The target is a NUDIX hydrolase from Paenibacillus.

Target sequence: MIWIRQGKGLGSMKILKEIYERELQLSQKDNSHRRHGSRYWLCRDSRAVIRNHEGKTAIIHRKQDDCYTLPGGGILEGEDAISALKRGIMEELGSQIQLVGELGLIIEYRDEQELMHFCYGFAVQTKNTAEMQRAGLLSHKDNTEHDRLLWLNPQEAITTMAEHQPSSYTGKFVQLRDSTFLRRCLQV

Starting minibinder sequence: MAEFEVRIRLEKFPDKKRLEVTAEKLDGSGESLTQIADVKASQRIAPDVYLFVAGILAEQLKRLL

Computed backbone of the complex, before any changes:
Amino acid sequence: MIWIRQGKGLGSMKILKEIYERELQLSQKDNSHRRHGSRYWLCRDSRAVIRNHEGKTAIIHRKQDDCYTLPGGGILEGEDAISALKRGIMEELGSQIQLVGELGLIIEYRDEQELMHFCYGFAVQTKNTAEMQRAGLLSHKDNTEHDRLLWLNPQEAITTMAEHQPSSYTGKFVQLRDSTFLRRCLQV
Amino acid sequence: MAEFEVRIRLEKFPDKKRLEVTAEKLDGSGESLTQIADVKASQRIAPDVYLFVAGILAEQLKRLL
Repeated sequence: MIWIRQGKGLGSMKILKEIYERELQLSQKDNSHRRHGSRYWLCRDSRAVIRNHEGKTAIIHRKQDDCYTLPGGGILEGEDAISALKRGIMEELGSQIQLVGELGLIIEYRDEQELMHFCYGFAVQTKNTAEMQRAGLLSHKDNTEHDRLLWLNPQEAITTMAEHQPSSYTGKFVQLRDSTFLRRCLQV
Repeated sequence: MAEFEVRIRLEKFPDKKRLEVTAEKLDGSGESLTQIADVKASQRIAPDVYLFVAGILAEQLKRLL
């Protein structure tokens, strides 16, 4: 038995879900014939179910993949998941956040892309501050050739994400992952 | 019920670190599977994260065997 030292708040995060291509009906291959030499590149990401003071939560429509996703960001070198989350949300939404809790870890096995994707999920709240307003990249987008930020009541956010049908490979993974975090946080 | 031997190898290359996990059945069949997880050299990942990933891969391999 190998003892593993807990990382800074992340080594103990429970696995909430593992997502495979077959759950998304993306693979035509029978996975029971998996061969030697399969390889994944490891990627790490942070996502948040964010609530503002009106009780609304943010979701983002990603134009490229035609999917709804939670705000957040990829974890950069030298960065932990919470730091990545704060940076990504400041960039996308122009908001400072306070951590409320951990939702769990979702692992995606994107075999076509050769990616093993670790996504750390958090519950957060916008800070109630007199801080100077900053324009996020997604603020005030009226006409979009680009991604679109939506602030919705929790049930509307769940319904919007659950009823949308992304056509892209990446979109299907992302939307199942993020709807799982959303339901975990807002319905449970 | 089944017994397995799990081997974990972390290998450094100029452009990546390779985590290689092999599970082998100990029932005389010689059946084994290997899974590889690569990390770009530019990503700094703590050693305990590598052990966590190796555990996940080992469980996956045992399920496939």

All structures and outcomes here are computed predictions, and none has been tested by experiment.

Trial 1 makes two mutations in the binder's helix, Asp48→Glu and Gln60→Arg. In the starting design, which is the first parent, Asp48 rests against target Arg5 and Gln60 against target Tyr109. The pair is predicted to help binding greatly and becomes the new parent. Glu48 finds no lasting partner, while Arg60 keeps the Tyr109 contact and also lies against target Tyr40, hydrogen-bonding to it. Binder Arg63 gains a hydrogen bond to target Tyr20. Arginine's reach and flat, hydrogen-donating tip plausibly suit these tyrosines, though neither mutation is tested alone.

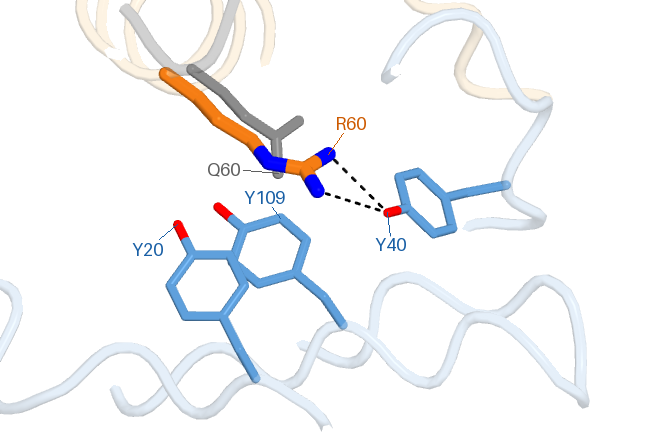
Gln60→Arg beside target Tyr20, Tyr40 and Tyr109, with the old side chain in gray, the new one in orange and target residues in blue. In every panel, a dashed line is a polar contact in that particular model; some don't hold up in repeat predictions, and the text doesn't count them.

Trial 2 combines Asp38→Phe with Glu48→Gln. Asp38, on the binder's third strand, forms a salt bridge with target Arg39, touches Trp41 and pairs its backbone with Tyr40 and Leu42. Glu48 has no stable contact. Carrying both mutations, the binder is modelled to bind more weakly than the parent, which stays. Phe38 preserves the packing and backbone pairing but cannot form the salt bridge, a likely source of the loss. Gln48 remains unengaged.

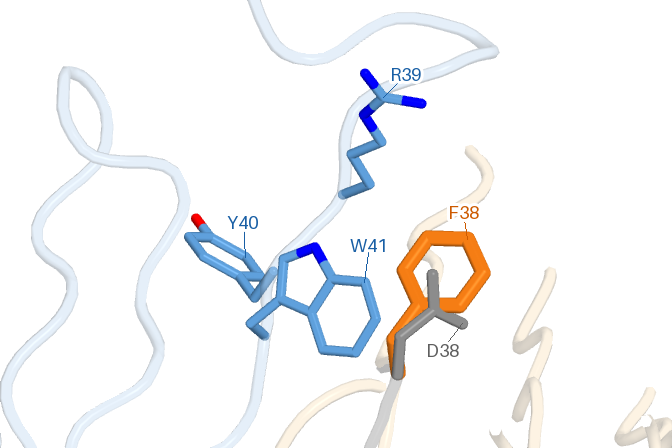
Asp38→Phe with target Arg39, Tyr40 and Trp41.

Trial 3 makes Asp38→Ile alone, replacing the same partner of target Arg39. There is reason to expect much weaker binding, and the mutation is dropped. Ile38 also keeps the packing and backbone pairing without the salt bridge, and binder Gln35 loses its hydrogen bond to the backbone of target Ser38. Both hydrophobic replacements suggest that the negative charge matters here, perhaps because binder Lys16 and Arg18 also put positive charge near target Arg39.

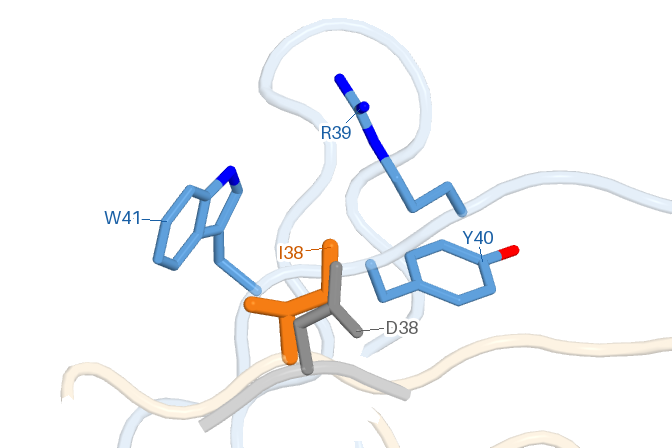
Asp38→Ile with target Arg39, Tyr40 and Trp41.

Trial 4 pairs Ile36→Ser with Arg60→Trp. Ile36, on the third strand, leans on target Arg39 and makes a backbone bond to Tyr40, while Arg60 engages target Tyr40 and Tyr109. The predicted result is a large regression from the parent, which is kept. Ser36 holds the backbone bond and hydrogen-bonds to Arg39, but binder Asp38 loses its salt bridge to that residue. Trp60 only grazes target Tyr20 and Tyr40. Either disruption could account for the drop.

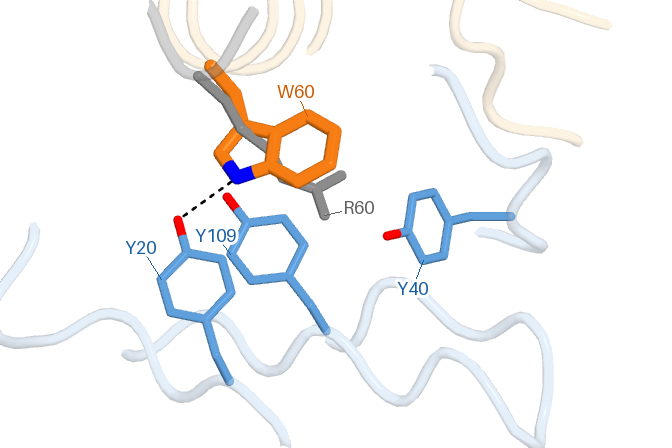
Arg60→Trp with target Tyr20, Tyr40 and Tyr109.

Trial 5 introduces Lys16→Gln and Leu64→Tyr. Lys16, on the binder's second strand, touches target Trp41 and sits near the like charge of Arg39. Leu64, at the end of the helix, has no regular partner. The pair is likely to be very detrimental to binding and is discarded. The variant cannot be placed on the target with confidence, so there are no contacts to explain why removing an apparent repulsion brings no benefit in this combination.

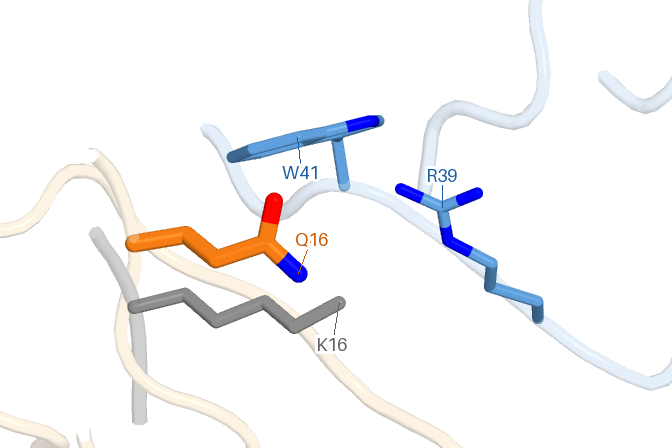
Lys16→Gln with target Arg39 and Trp41.

Trial 6 changes the third strand with Leu33→Phe and Ala37→Pro. Leu33 lies against target His36, and Ala37 just brushes target Tyr40. Predicted binding moves sharply downward, and the parent stands. No reliable pose emerges. Proline lacks a backbone NH and may distort the stretch that pairs with the target's strand, but Phe33 could also contribute.

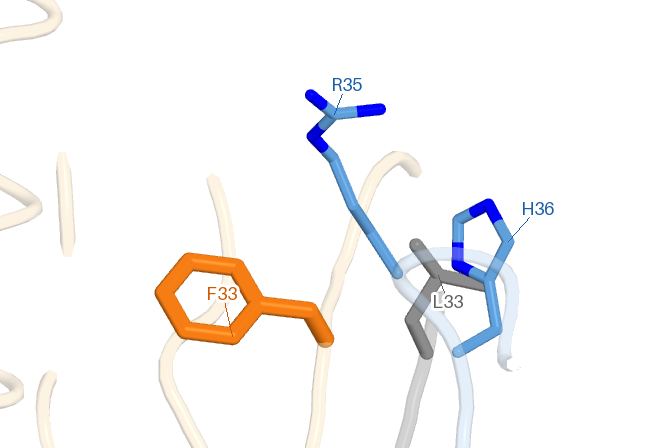
Leu33→Phe with target Arg35 and His36.

Trial 7 tests Leu64→Glu, at the helix end where leucine makes no consistent contact. The mutation is predicted neither to help nor to hurt binding appreciably, and is not carried forward. Glu64 settles against target Arg34. A contact between a chain end and a target loop may be too mobile and exposed to add much.

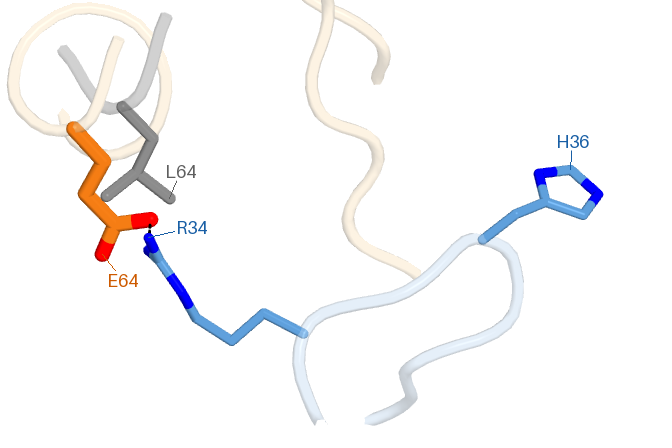
Leu64→Glu with target Arg34 and His36.

Trial 8 combines Gln35→Tyr and Arg60→Pro. Gln35, on the third strand, hydrogen-bonds to the backbone of target Ser38 and touches Tyr40, which Arg60 engages along with Tyr109. With these mutations, the modelled interaction is far weaker than the parent's, and both are dropped. The binding pose is uncertain. Proline removes the arginine's hydrogen bonding and probably disturbs the helix, so the result says little about Tyr35 itself.

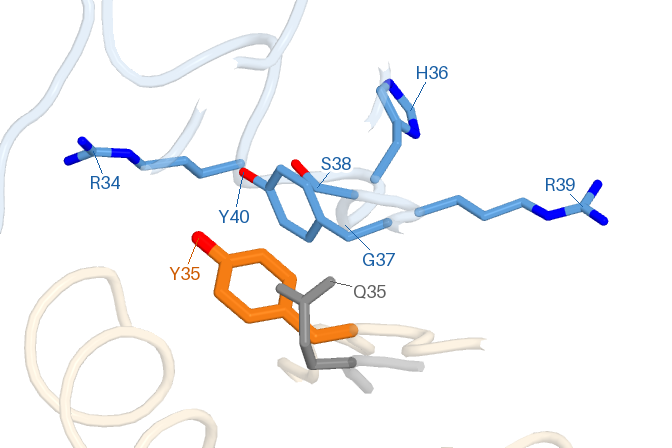
Gln35→Tyr with target Arg34 and the stretch from His36 to Tyr40.

Trial 9 makes Arg60→Glu alone, reversing the charge of the residue that meets target Tyr40 and Tyr109. Binding is expected to be much weaker, so the parent is unchanged. Again there is no dependable pose, but this time a single mutation is responsible. Glutamate is shorter, cannot donate hydrogen bonds as arginine does, and may be repelled by nearby target Glu18.

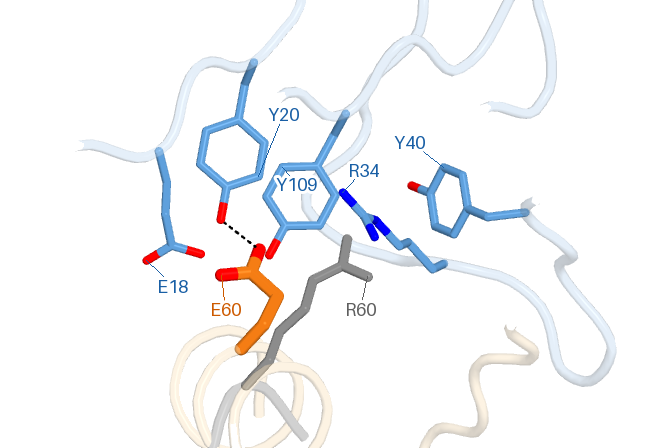
Arg60→Glu with target Glu18, Tyr20, Arg34, Tyr40 and Tyr109.

Trial 10 makes Glu48→Asp, restoring the starting residue, together with Leu64→Trp. Neither of these helix positions has a persistent target contact in the parent. The prediction is a steep regression, and the pair is set aside. The variant has no trustworthy placement on the target, and the parent's contacts do not explain the loss or show which mutation causes it.

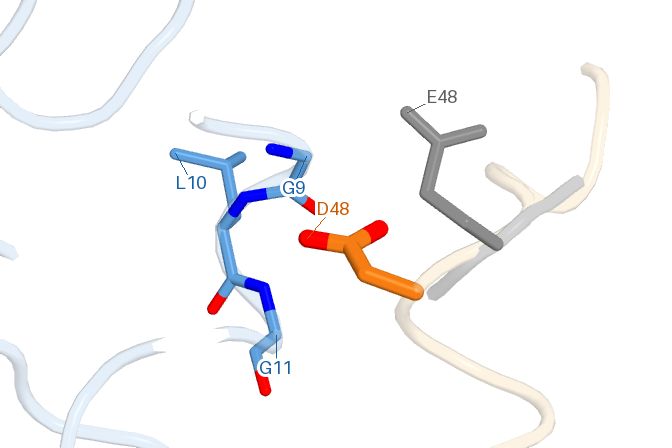
Glu48→Asp overlaid on the parent's pose, with target Gly9, Leu10 and Gly11.

Trial 11 pairs Gln35→Arg with Leu64→Phe. Gln35 contacts the target's Ser38 backbone and Tyr40, while Leu64 is unengaged. Relative to the parent, this is likely to be strongly detrimental to binding, and it is not kept. The binder shifts position. Its Arg35 hydrogen-bonds to the backbone of the target's own Arg35 and touches Ser38, and Phe64 meets target Tyr20. Meanwhile binder Val53 leaves target Met116 and Arg60 stops packing against target Tyr40, losses that may outweigh the new contacts.

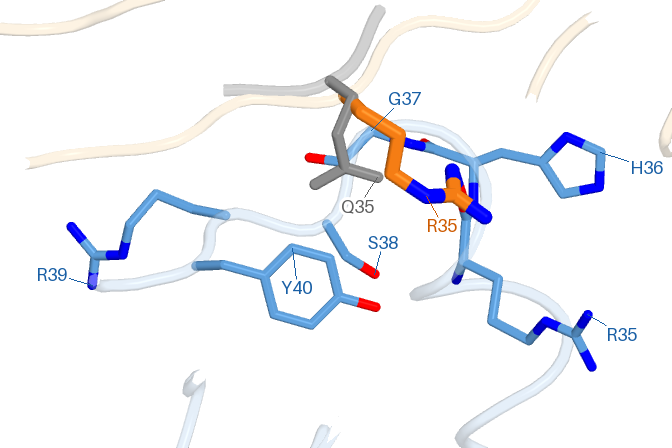
Gln35→Arg with the target stretch from Arg35 to Tyr40.

Trial 12 again makes Gln35→Arg, giving up the glutamine beside target Ser38 and Tyr40, now with Glu48→Gln at an unengaged helix position. Computed binding falls a long way, and the parent remains. Binder Arg35 lies along target Gly37 and Ser38, hydrogen-bonding to the Gly37 backbone, and Gln48 makes no lasting contact. Both Arg35 variants lose the packing of binder Arg60 against target Tyr40. This casts suspicion on a long, positive side chain at 35, although it is never tested alone.

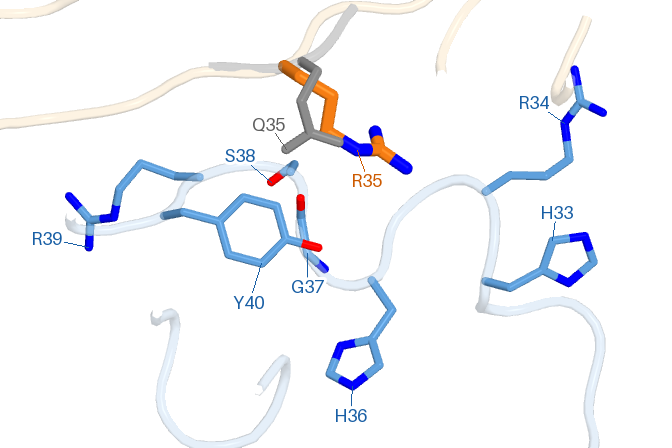
Gln35→Arg with target His33, Arg34 and the stretch from His36 to Tyr40.

Trial 13 combines Lys16→Ser and Leu64→Val. Lys16 sits against target Trp41 and near Arg39, and Leu64 has no fixed partner. The pair is predicted to hurt binding badly and is discarded. Ser16 still touches Trp41, Val64 finds no partner, and binder Arg63 loses its hydrogen bond to target Tyr20. These small differences do not readily explain so large a drop.

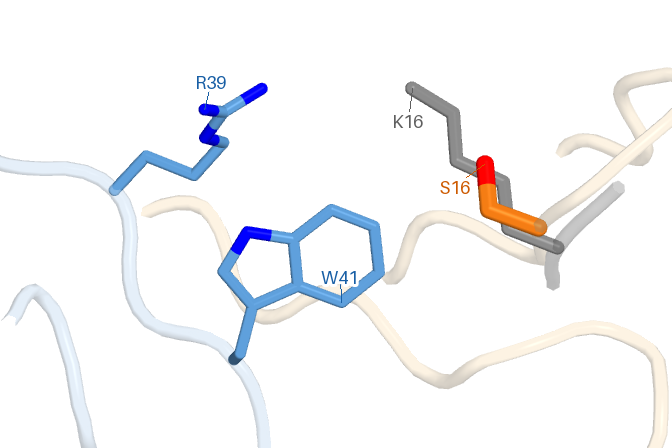
Lys16→Ser with target Arg39 and Trp41.

Trial 14 makes Gln35→Ile alone, replacing the side chain that bonds to the target's Ser38 backbone and touches Tyr40. Carrying it, the binder is predicted to bind more strongly, and this design becomes the parent. Ile35 nestles against target Met116. Elsewhere, binder Arg44 gains a backbone hydrogen bond to target Glu77, and binder Ala46 and Glu48 meet target Arg44, the latter through a salt bridge. Binder Lys40 loses touch with target Trp41, and Val53 with Met116 and Phe118. A compact, strand-favoring hydrophobic residue probably suits Met116 better than a polar one, though the wider rearrangement may contribute.

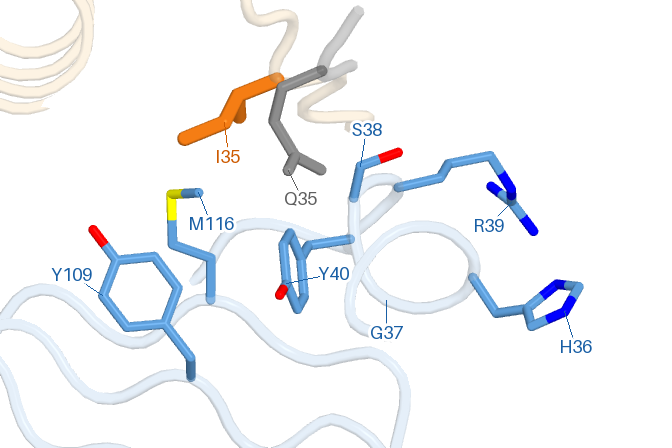
Gln35→Ile with target His36 through Tyr40, Tyr109 and Met116.

Trial 15 tests Ile56→Met in the helix, where isoleucine fits against target Ile15, Glu18 and Ile107. There is reason to expect far weaker binding, so Ile56 stays. Met56 keeps Ile15 and Ile107 and reaches target Phe118, but the pose moves. Binder Ile35 trades target Met116 for Tyr40, and binder Gln43 and Ala46 lose target Glu77 and Arg44, respectively, while binder Val53 picks up target Leu42 and Phe118. The longer, flexible side chain seems to seat the helix differently, so hydrophobicity alone is probably not enough here.

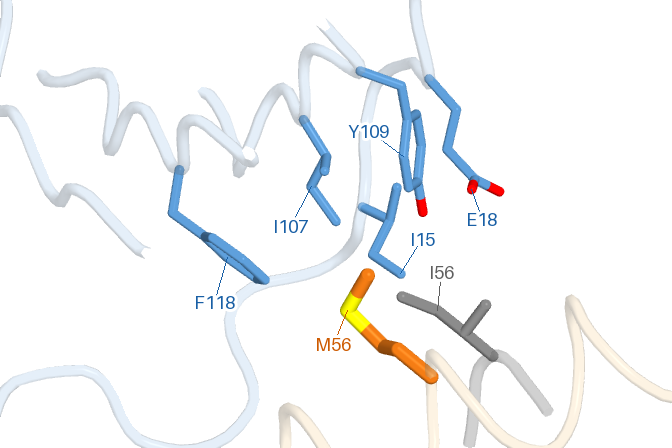
Ile56→Met with target Ile15, Glu18, Ile107, Tyr109 and Phe118.

Trial 16 makes Arg60→Tyr. In the current parent, Arg60 forms a salt bridge with target Glu18 and hydrogen-bonds to Tyr20 and Tyr109. The predicted outcome is a major regression, and the arginine is retained. No convincing pose is found. Like the tryptophan, proline and glutamate tried here, tyrosine lacks a positive charge on a long, flexible arm, which this site appears to favor.

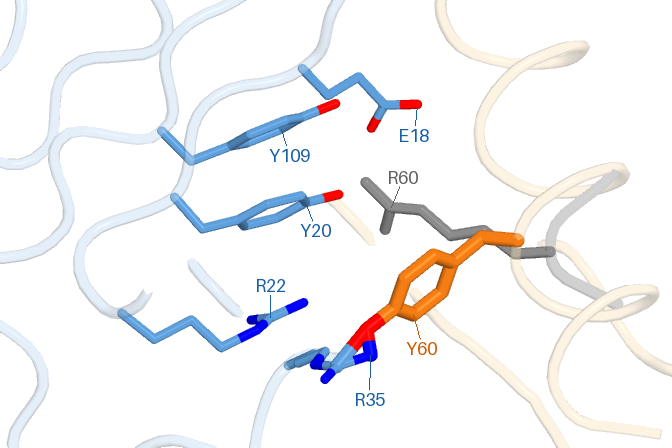
Arg60→Tyr with target Glu18, Tyr20, Arg22, Arg35 and Tyr109.

Trial 17 combines Ala37→Leu and Ala46→Pro. Ala37, on the third strand, makes only glancing contact with target Tyr40 and Leu42. Ala46, in the loop before the helix, touches target Arg44. The pair is likely to benefit binding and is adopted. Leu37 reaches target Tyr40 and Met116, Pro46 keeps the Arg44 contact, and binder Leu64 now touches target His33. Leucine may fill space that alanine leaves empty and proline may stiffen the loop, but their contributions cannot be separated.

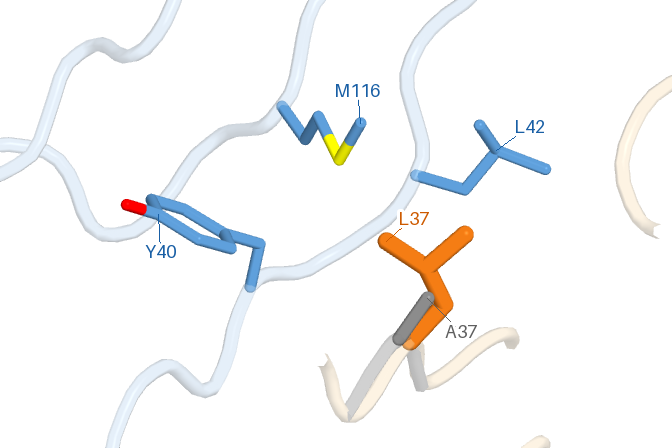
Ala37→Leu with target Tyr40, Leu42 and Met116.

The design from trial 17 is the best overall, carrying Gln35→Ile, Ala37→Leu, Ala46→Pro, Asp48→Glu and Gln60→Arg. It is predicted to bind far better than the starting design, with a confidently modelled interface.

Final sequence: MAEFEVRIRLEKFPDKKRLEVTAEKLDGSGESLTIILDVKASQRIPPEVYLFVAGILAERLKRLL

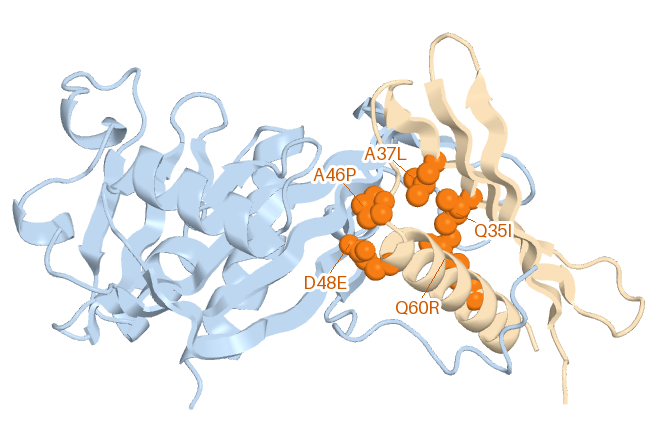
The final complex, with the target in pale blue, the binder in pale orange and side chains that differ from the start as orange spheres.

Against this target, the predictions favor a binder strand that pairs through the backbone of positions 36 and 38 with target Ser38, Tyr40 and Leu42. That strand does best with aspartate at 38 for the salt bridge to target Arg39, and with aliphatic side chains at 35 and 37 against target Met116 and Tyr40. On the helix, binder Val49, Phe52 and Ile56 cover a hydrophobic surface formed by target Met13, Ile15, Leu42, Leu105 and Phe118. Of these three, only position 56 is varied, and it prefers isoleucine to methionine. Position 60 favors arginine, which links target Glu18, Tyr20 and Tyr109. At the edge, the final design has Pro46 against target Arg44 and Glu48 hydrogen-bonded to target Tyr120, though neither is tested alone.

The predictions most clearly argue against losing the charge at binder position 38 or replacing Arg60. With less certainty, since each comes in a pair, they also disfavor arginine at 35, proline within the paired strand or late in the helix, replacement of Lys16, and aromatic residues at 64. Many variants gain a contact and still fare worse in the models, so a new contact seems most useful when the main strand and helix interactions survive.